A phenylalanine on a strand of the target, a DUF3768 domain-containing protein from Alphaproteobacteria, offers its ring to the first helix of a 63-residue minibinder. Every structure and binding outcome described here comes from computational prediction, not from measurement.

Target sequence: MGQIAETAIEGFVGVYPVCSDCGQTHIVRDGETCWSLLTRTWTLKTVCDTYVCDDCGSEAAPFWKLDKEFRLNRIVRLNDAVRQGHGEHVTVVVTAGLKNRGEEYLIKARRAVADFDQFNVENDPHGEHDFGALILNGEKLFWKIDYFDLTLSAHSPDKANPDITHRVLTIMRASEY

Starting binder: MIKKFKDLSPEQKEQVRKIFKALQELGGIPLPFDDDDDDDDDDDDISIKYLNKNTLIIILAPL

Predicted starting complex, target first:
Amino acid sequence: MGQIAETAIEGFVGVYPVCSDCGQTHIVRDGETCWSLLTRTWTLKTVCDTYVCDDCGSEAAPFWKLDKEFRLNRIVRLNDAVRQGHGEHVTVVVTAGLKNRGEEYLIKARRAVADFDQFNVENDPHGEHDFGALILNGEKLFWKIDYFDLTLSAHSPDKANPDITHRVLTIMRASEY
Amino acid sequence: MIKKFKDLSPEQKEQVRKIFKALQELGGIPLPFDDDDDDDDDDDDISIKYLNKNTLIIILAPL
């Protein structure tokens, strides 16, 4: 498992610096502060190019790593929010087969998806909360969240970053999947 | 804020088409599609619900 170069992970949620000499994570950057008349506090004016490890004093450029647990927690929260009817950059799609059941059924289906909580290792092996199956009035339905870039032309560059991800929640009959 | 597809701006129509295309091509949803253009201009309850015979789109976020 290799380390991620800083430029390759620019914009990724959950990356953190690691000292290249001692392996600790207490990396700081030099900065200049200036006094804010409004807040009556010192505020950051400039972040300098120099890195310093607070543990060993190294000024070497750090390695960058991805916190997989942090990213997963973010993805789950974002997906749960979308499923429950919240979030930015969201589209909900209902397939024609489901629409043909009538408006009352659609409302019940959307509510059932929002209330879904039956995730387990068999149906959600990556733990992302991005797919589920449920029974409504004896009919098996699927719901699924897909991640695209904001131009809707490719997969999202970083599904943990809601500012650059368009989520599409699709609700469908199992026979339409 | 569901609108009829015919009442959408050209930009909004293009976004809807992109969503449908992305779901089919990138999302792996094997929906049967019919590309007959059957614009229904006497129904303003929504919906671009019928991009084709088998597809309903409900757009809940502002365009």

That phenylalanine is the target's F148, and the binder's A22, L23 and L26 gather around it. Nearby, binder K18 and I19 lie against target L152, while I58, on the binder's second strand, forms a backbone hydrogen bond with target V92. Throughout, residues numbered up to 63 are the binder's, and higher numbers are the target's.

## Trial 1: L26F, K53V

With L26F and K53V, the design is expected to be a weaker binder. L26 sits in the first helix against F148, A154 and H155, whereas loop residue K53 has no lasting contact. A rigid ring may crowd the leucine's space, but the variant cannot be placed reliably, so both swaps are dropped unexplained.

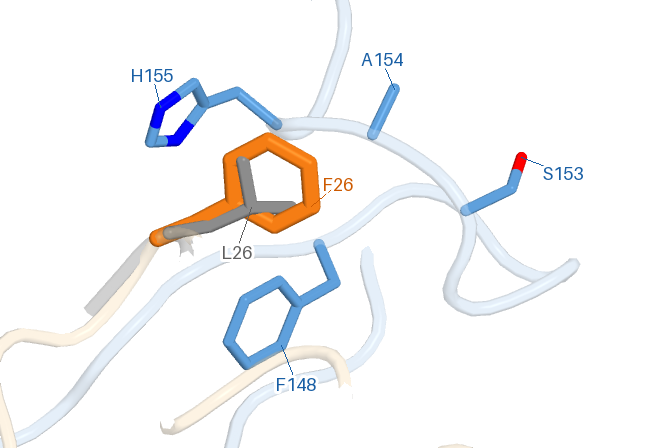
L26F beside target F148, A154 and H155, with the old side chain gray, the new one orange and target residues blue. The close-ups each come from a single predicted structure, whose polar contacts are dashed; the description keeps to bonds found in a majority of the models.

## Trial 2: A22I, L23K

The modelled interaction gets weaker with A22I and L23K. A22 faces F148, and L23 nestles among V93, D146, F148 and V168. No trustworthy complex emerges, though added bulk beside the ring and a charge in a mostly nonpolar patch are both plausible costs.

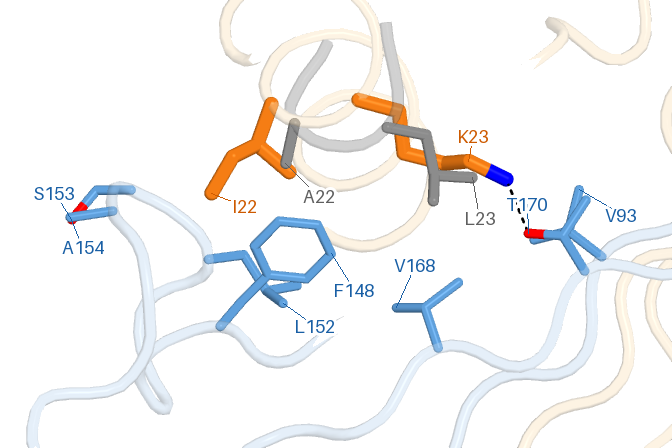
L23K and A22I with target V93, F148, L152 and V168.

## Trial 3: L26N, K49A, I58V

Together, L26N, K49A and I58V give what is expected to be a weaker binder. Asparagine puts a polar amide where leucine met F148, and valine shortens a residue on the pairing strand; K49 had no regular partner. The new binding mode is uncertain, leaving the cause open.

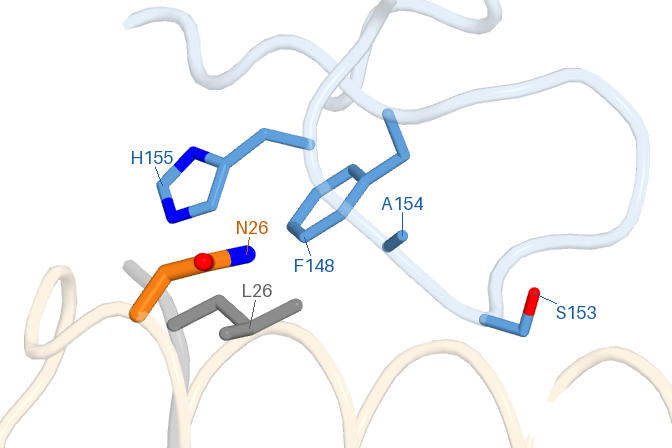
L26N near target F148, A154 and H155.

## Trial 4: Y50Q, I58L, A61V

Y50Q, I58L and A61V leave the modelled interaction about the same. L58 only grazes V92 and V94, without isoleucine's backbone bond to V92, while V61 gains a backbone bond to A96. Position 50 stays off the interface. Loss and gain may cancel, and the starting design is retained.

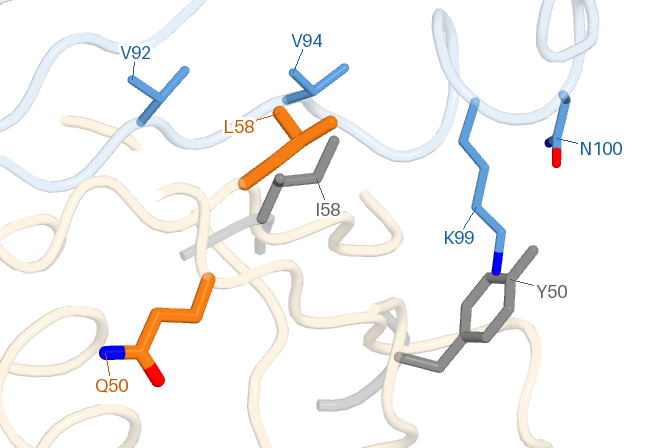
I58L and Y50Q with target V92, V94, K99 and N100.

## Trial 5: K18R, L26F, Y50L

Combining K18R, L26F and Y50L makes the modelled interaction weaker. K18 lay against L152, L26 against F148, and Y50 away from the target. The variant's placement is unreliable. L26F has now appeared in two setbacks, which casts suspicion on the ring without isolating it.

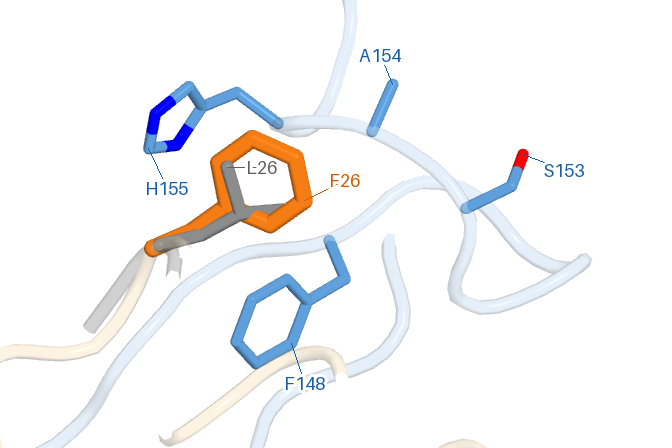
L26F alongside target F148, S153, A154 and H155.

## Trial 6: K18F, L31H, K49D

A design carrying K18F, L31H and K49D is expected to be a far weaker binder. Phenylalanine replaces the flexible, charged chain beside L152, histidine replaces a leucine that brushed T95, and the charge at 49 is reversed. With no credible complex to inspect, the contacts cannot explain the drop.

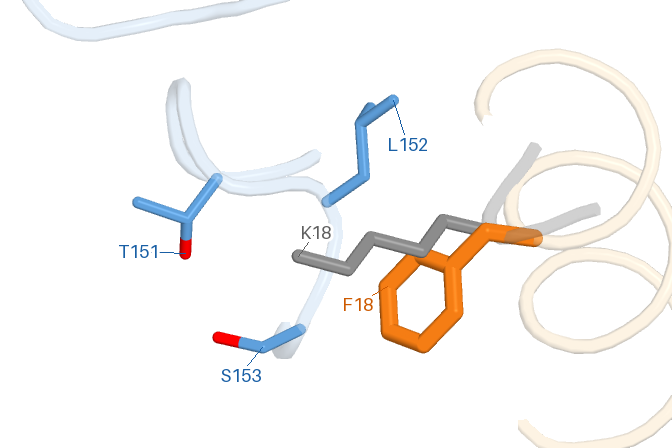
K18F next to target T151, L152 and S153.

## Trial 7: Q15H, L23F, N54H

After Q15H, L23F and N54H, the modelled interaction gets much weaker. Q15 only skimmed L152 and H166, and N54 had no stable contact, so L23 is the most engaged of the three. Its niche may be too tight for a ring, although no dependable structure confirms this.

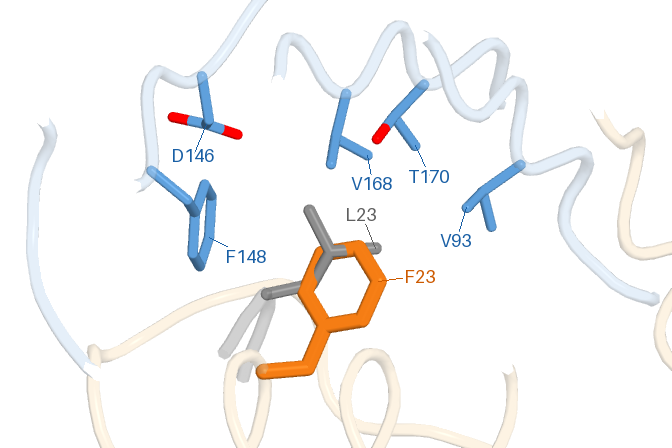
L23F among target V93, D146, F148 and V168.

## Trial 8: L26I, S47E, T55S

L26I, S47E and T55S produce what is expected to be a much stronger binder. I26 keeps the leucine's contacts with F148, A154 and H155. On the first strand, where serine had no partner, E47 reaches K99 to form a salt bridge. S55, unlike the threonine before it, hydrogen-bonds to the backbone of H89 and V90 and rests against V90. Elsewhere, I29 meets M172 and N54 meets H89.

The new polar links probably secure the binder's strands near both ends of the target strand, though no swap can be credited alone. All three carry forward into the best design so far.

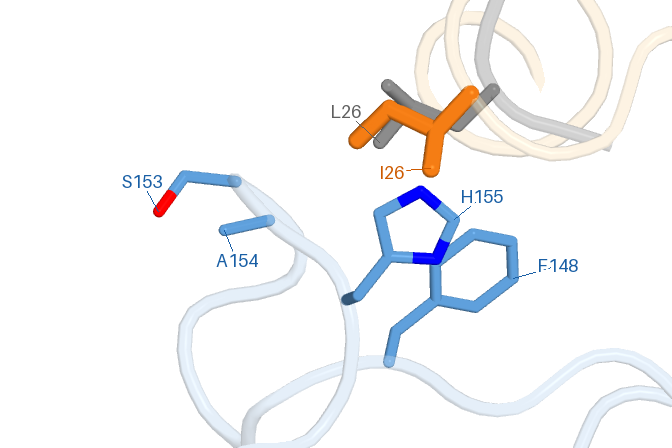
L26I against target F148, A154 and H155.

## Trial 9: I26S, L31V, I58Y

The modelled interaction gets far weaker with I26S, L31V and I58Y. In the best design so far, I58 lies against T91 and V93 and pairs its backbone with V92 and V94, while L31 is free of the target. Tyrosine may be too large there, and serine too small to cover F148, but the variant finds no convincing position.

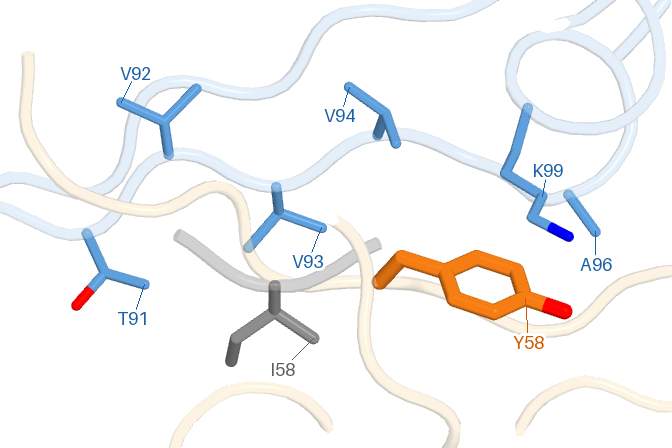
I58Y by target T91, V92, V93 and V94.

## Trial 10: I59V, L60V, A61R

With I59V, L60V and A61R, we have what is expected to be a far weaker binder. V59 still touches K99. V60 keeps the backbone bond to V94 and adds one to A96, but loses leucine's side-chain contacts with V93, T95 and A96. R61, replacing an alanine that skimmed A96, brings a positive charge close to K99.

Contacts of I29 with M172, P30 with Y177 and I57 with V92 also disappear. Poorer packing and charge repulsion probably outweigh the extra backbone bond.

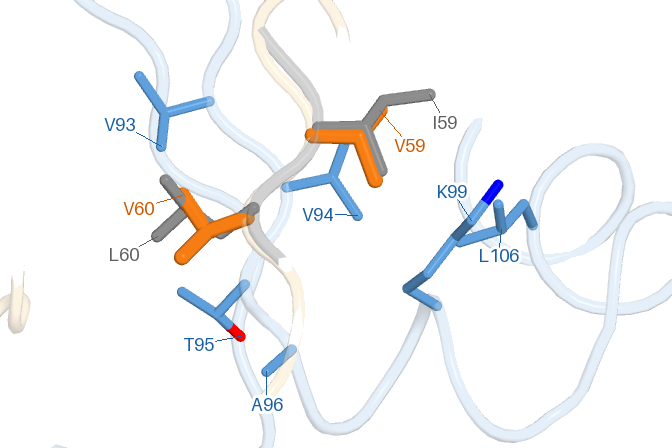
L60V and I59V with target V93, V94, T95, A96 and K99.

## Trial 11: L23Q, E47D, P62V

L23Q, E47D and P62V make the modelled interaction much weaker. Glutamine brings polarity to the patch at F148 and V168, aspartate shortens the arm that reached K99, and valine replaces a proline resting on A96 and N100. Any of these could matter, and the complex is too uncertain to say which.

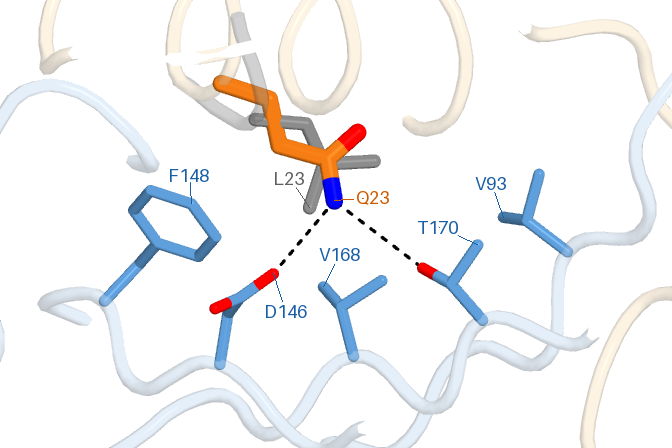
L23Q near target V93, D146, F148 and V168.

## Trial 12: L31R, D45Q, I58V

The variant with L31R, D45Q and I58V is expected to be a much weaker binder, and it cannot be positioned with confidence. Only I58 had lasting contacts, so valine may cover T91 and V93 less well. However, the two loop swaps also make the binder less negative, which could matter independently.

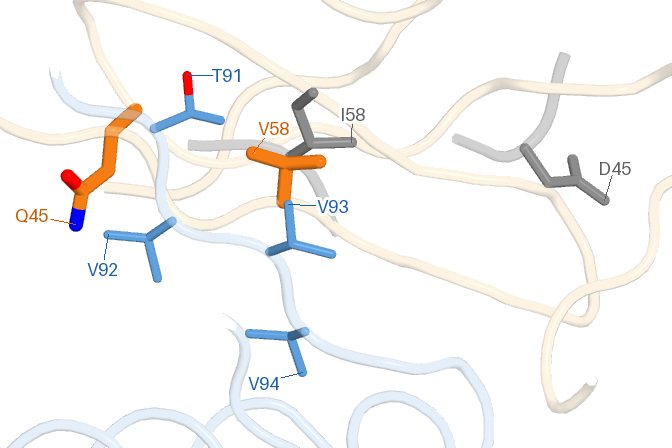
I58V and D45Q with target T91, V92, V93 and V94.

## Trial 13: L23N, N52W, I58T

Under L23N, N52W and I58T, the modelled interaction gets far weaker. Two hydrophobic interface residues turn polar, and a bulky tryptophan replaces an asparagine that just reached E88. Lost nonpolar contact is a reasonable inference, though the new arrangement is unresolved.

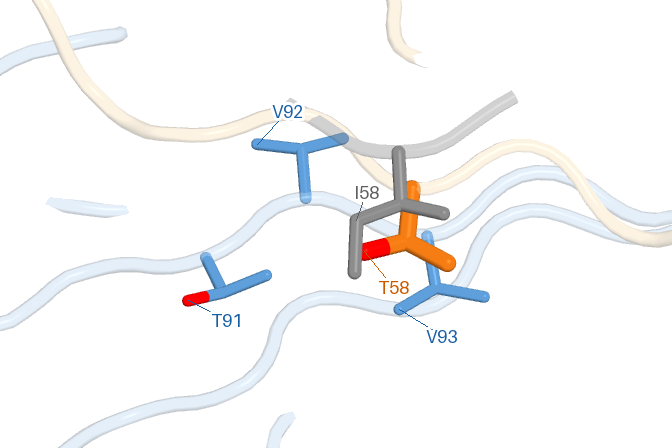
I58T beside target T91, V92 and V93.

## Trial 14: I26S, L31Q, I58K

I26S, L31Q and I58K likewise yield what is expected to be a far weaker binder. Serine withdraws bulk from F148, and lysine brings charge to the spot beside T91 and V93; position 31 had no partner to lose. Again, no reliable structure separates their effects.

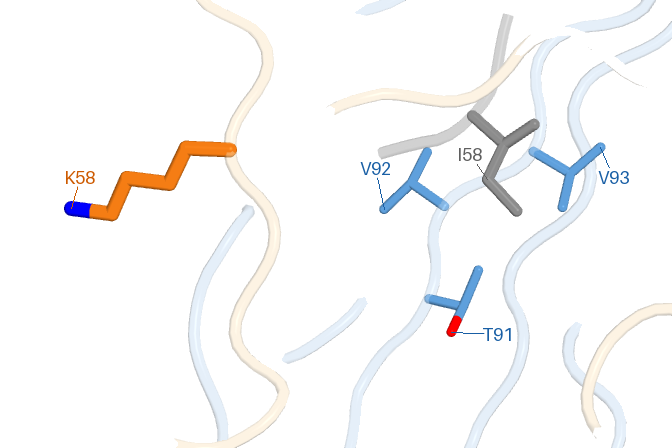
I58K near target T91, V92 and V93, with the variant laid onto the earlier design's pose.

## Trial 15: D45G, E47S, P62K

With D45G, E47S and P62K, the modelled interaction gets weaker. Returning to serine at 47 reduces the K99 salt bridge to a glancing touch. K62 just brushes A96, where proline met both A96 and N100, and I29 loses M172. Position 45 remains unengaged. This fits a useful role for E47, without proving it.

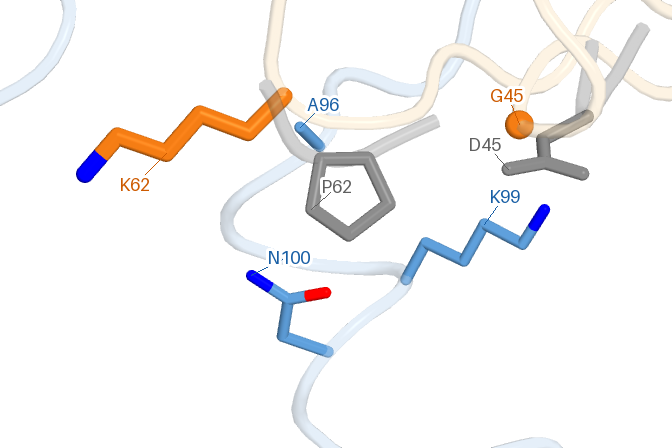
P62K and D45G with target A96, K99 and N100.

## Trial 16: I26T, N54S, S55K

Introducing I26T, N54S and S55K gives what is expected to be a much weaker binder. T26 keeps F148 and hydrogen-bonds to D146, but leaves A154 and H155. N54 had bonded to E88 and the V90 backbone and touched H89; serine merely grazes G87 and V90. K55 gives up the bonds to H89 and V90, lying instead against G85 and H86, near the like charge of R110.

L56 loses its backbone bond to V90, and I29 and P30 lose M172 and Y177. Although L23, I59 and L60 gain contacts, this end of the strand pairing appears to come loose.

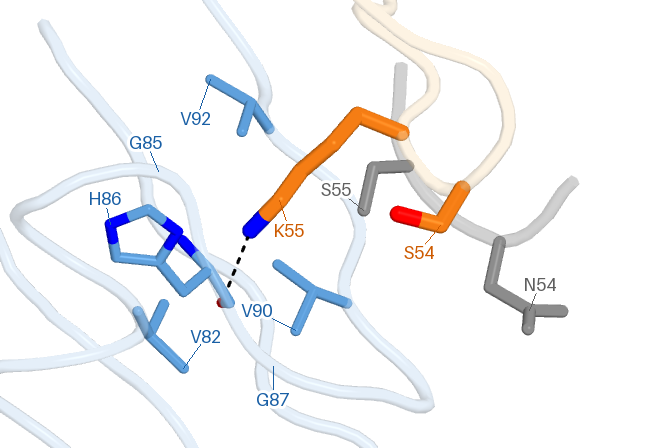
S55K and N54S near target G85, H86, G87 and V90, with the old binder laid onto the new pose.

## Trial 17: D43Y, I59L, P62E

The modelled interaction gets stronger with D43Y, I59L and P62E. L59 keeps K99 and also reaches V94. E62 hydrogen-bonds to N100, which proline's side chain cannot do. Position 43, in the second helix, stays clear of the target, and I29 loses M172. A snugger fit at the strand's end is the likely gain, and all three swaps join the best design so far.

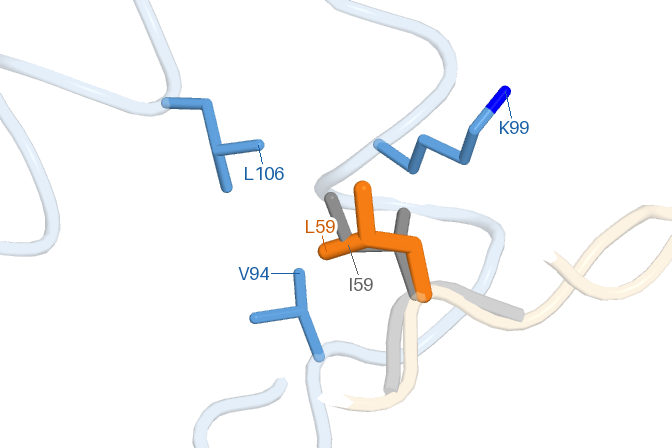
I59L with target V94, K99 and L106.

## Trial 18: A22E, I29R, P30A

A22E, I29R and P30A lead to what is expected to be a far weaker binder. Glutamate puts a larger, charged group against F148, while the loop swaps replace residues that both leaned on Y177. Each could spoil a nonpolar contact, but the variant has no well-defined placement to check.

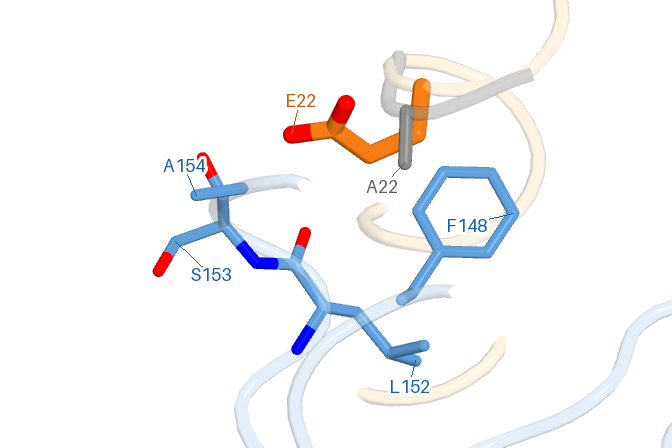
A22E facing target F148, L152 and A154.

## Trial 19: K18R, F20L

With K18R and F20L, the design is expected to be a stronger binder. R18 preserves the contact with L152 and adds a hydrogen bond to the T151 backbone, a good use of arginine's long reach. Position 20 stays off the target, while L23 gains V93 and L60 gains V94.

F20L could contribute indirectly, and K18R was also part of trial 5's setback, so its value may depend on the accompanying residues. Both swaps are kept.

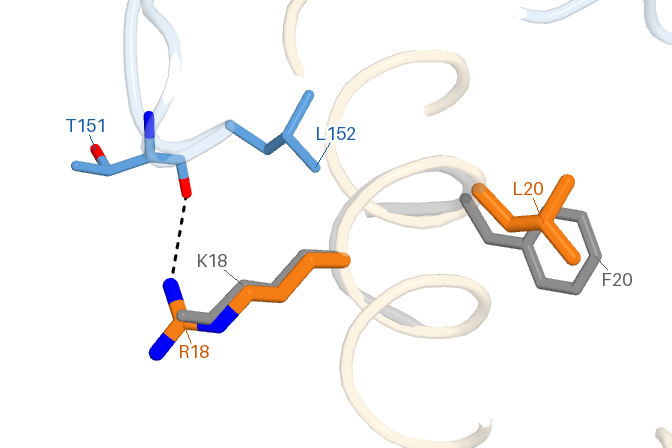
K18R and F20L with target T151 and L152.

## The design and its target

The overall best design carries K18R, F20L, L26I, D43Y, S47E, T55S, I59L and P62E. Its interface is confidently predicted, and it is expected to be a much stronger binder than the start.

Final binder: MIKKFKDLSPEQKEQVRRILKALQEIGGIPLPFDDDDDDDDDYDDIEIKYLNKNSLIILLAEL

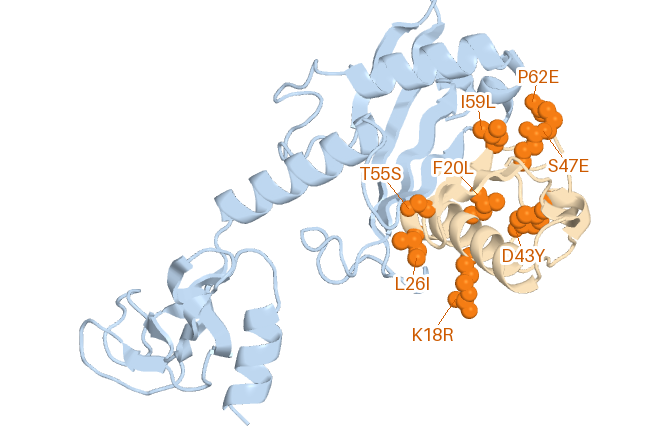
The whole final complex, with the target pale blue, the binder pale orange and side chains that differ from the start as orange spheres.

The predictions favor a helix with compact nonpolar side chains over the target's sheet: I19 against T91 and L152, a small A22 at F148, L23 among V93, F148 and V168, and I26 against F148, A154 and H155. Beyond the helix, I29 and P30 cover Y177. They also favor a strand that pairs with target V90 to V94, with aliphatic residues at 56, 58, 59 and 60.

Around this core, the favored designs have polar groups with specific partners: R18 for the T151 backbone, E47 for K99, S55 for the H89 and V90 backbone, and E62 for N100. Since swaps always came in groups, the cautions are inferences too. The predictions discourage aromatic or polar replacements at 23, 26 and 58, larger residues at 22, shortening L60, and positive charges near the target's K99 or R110.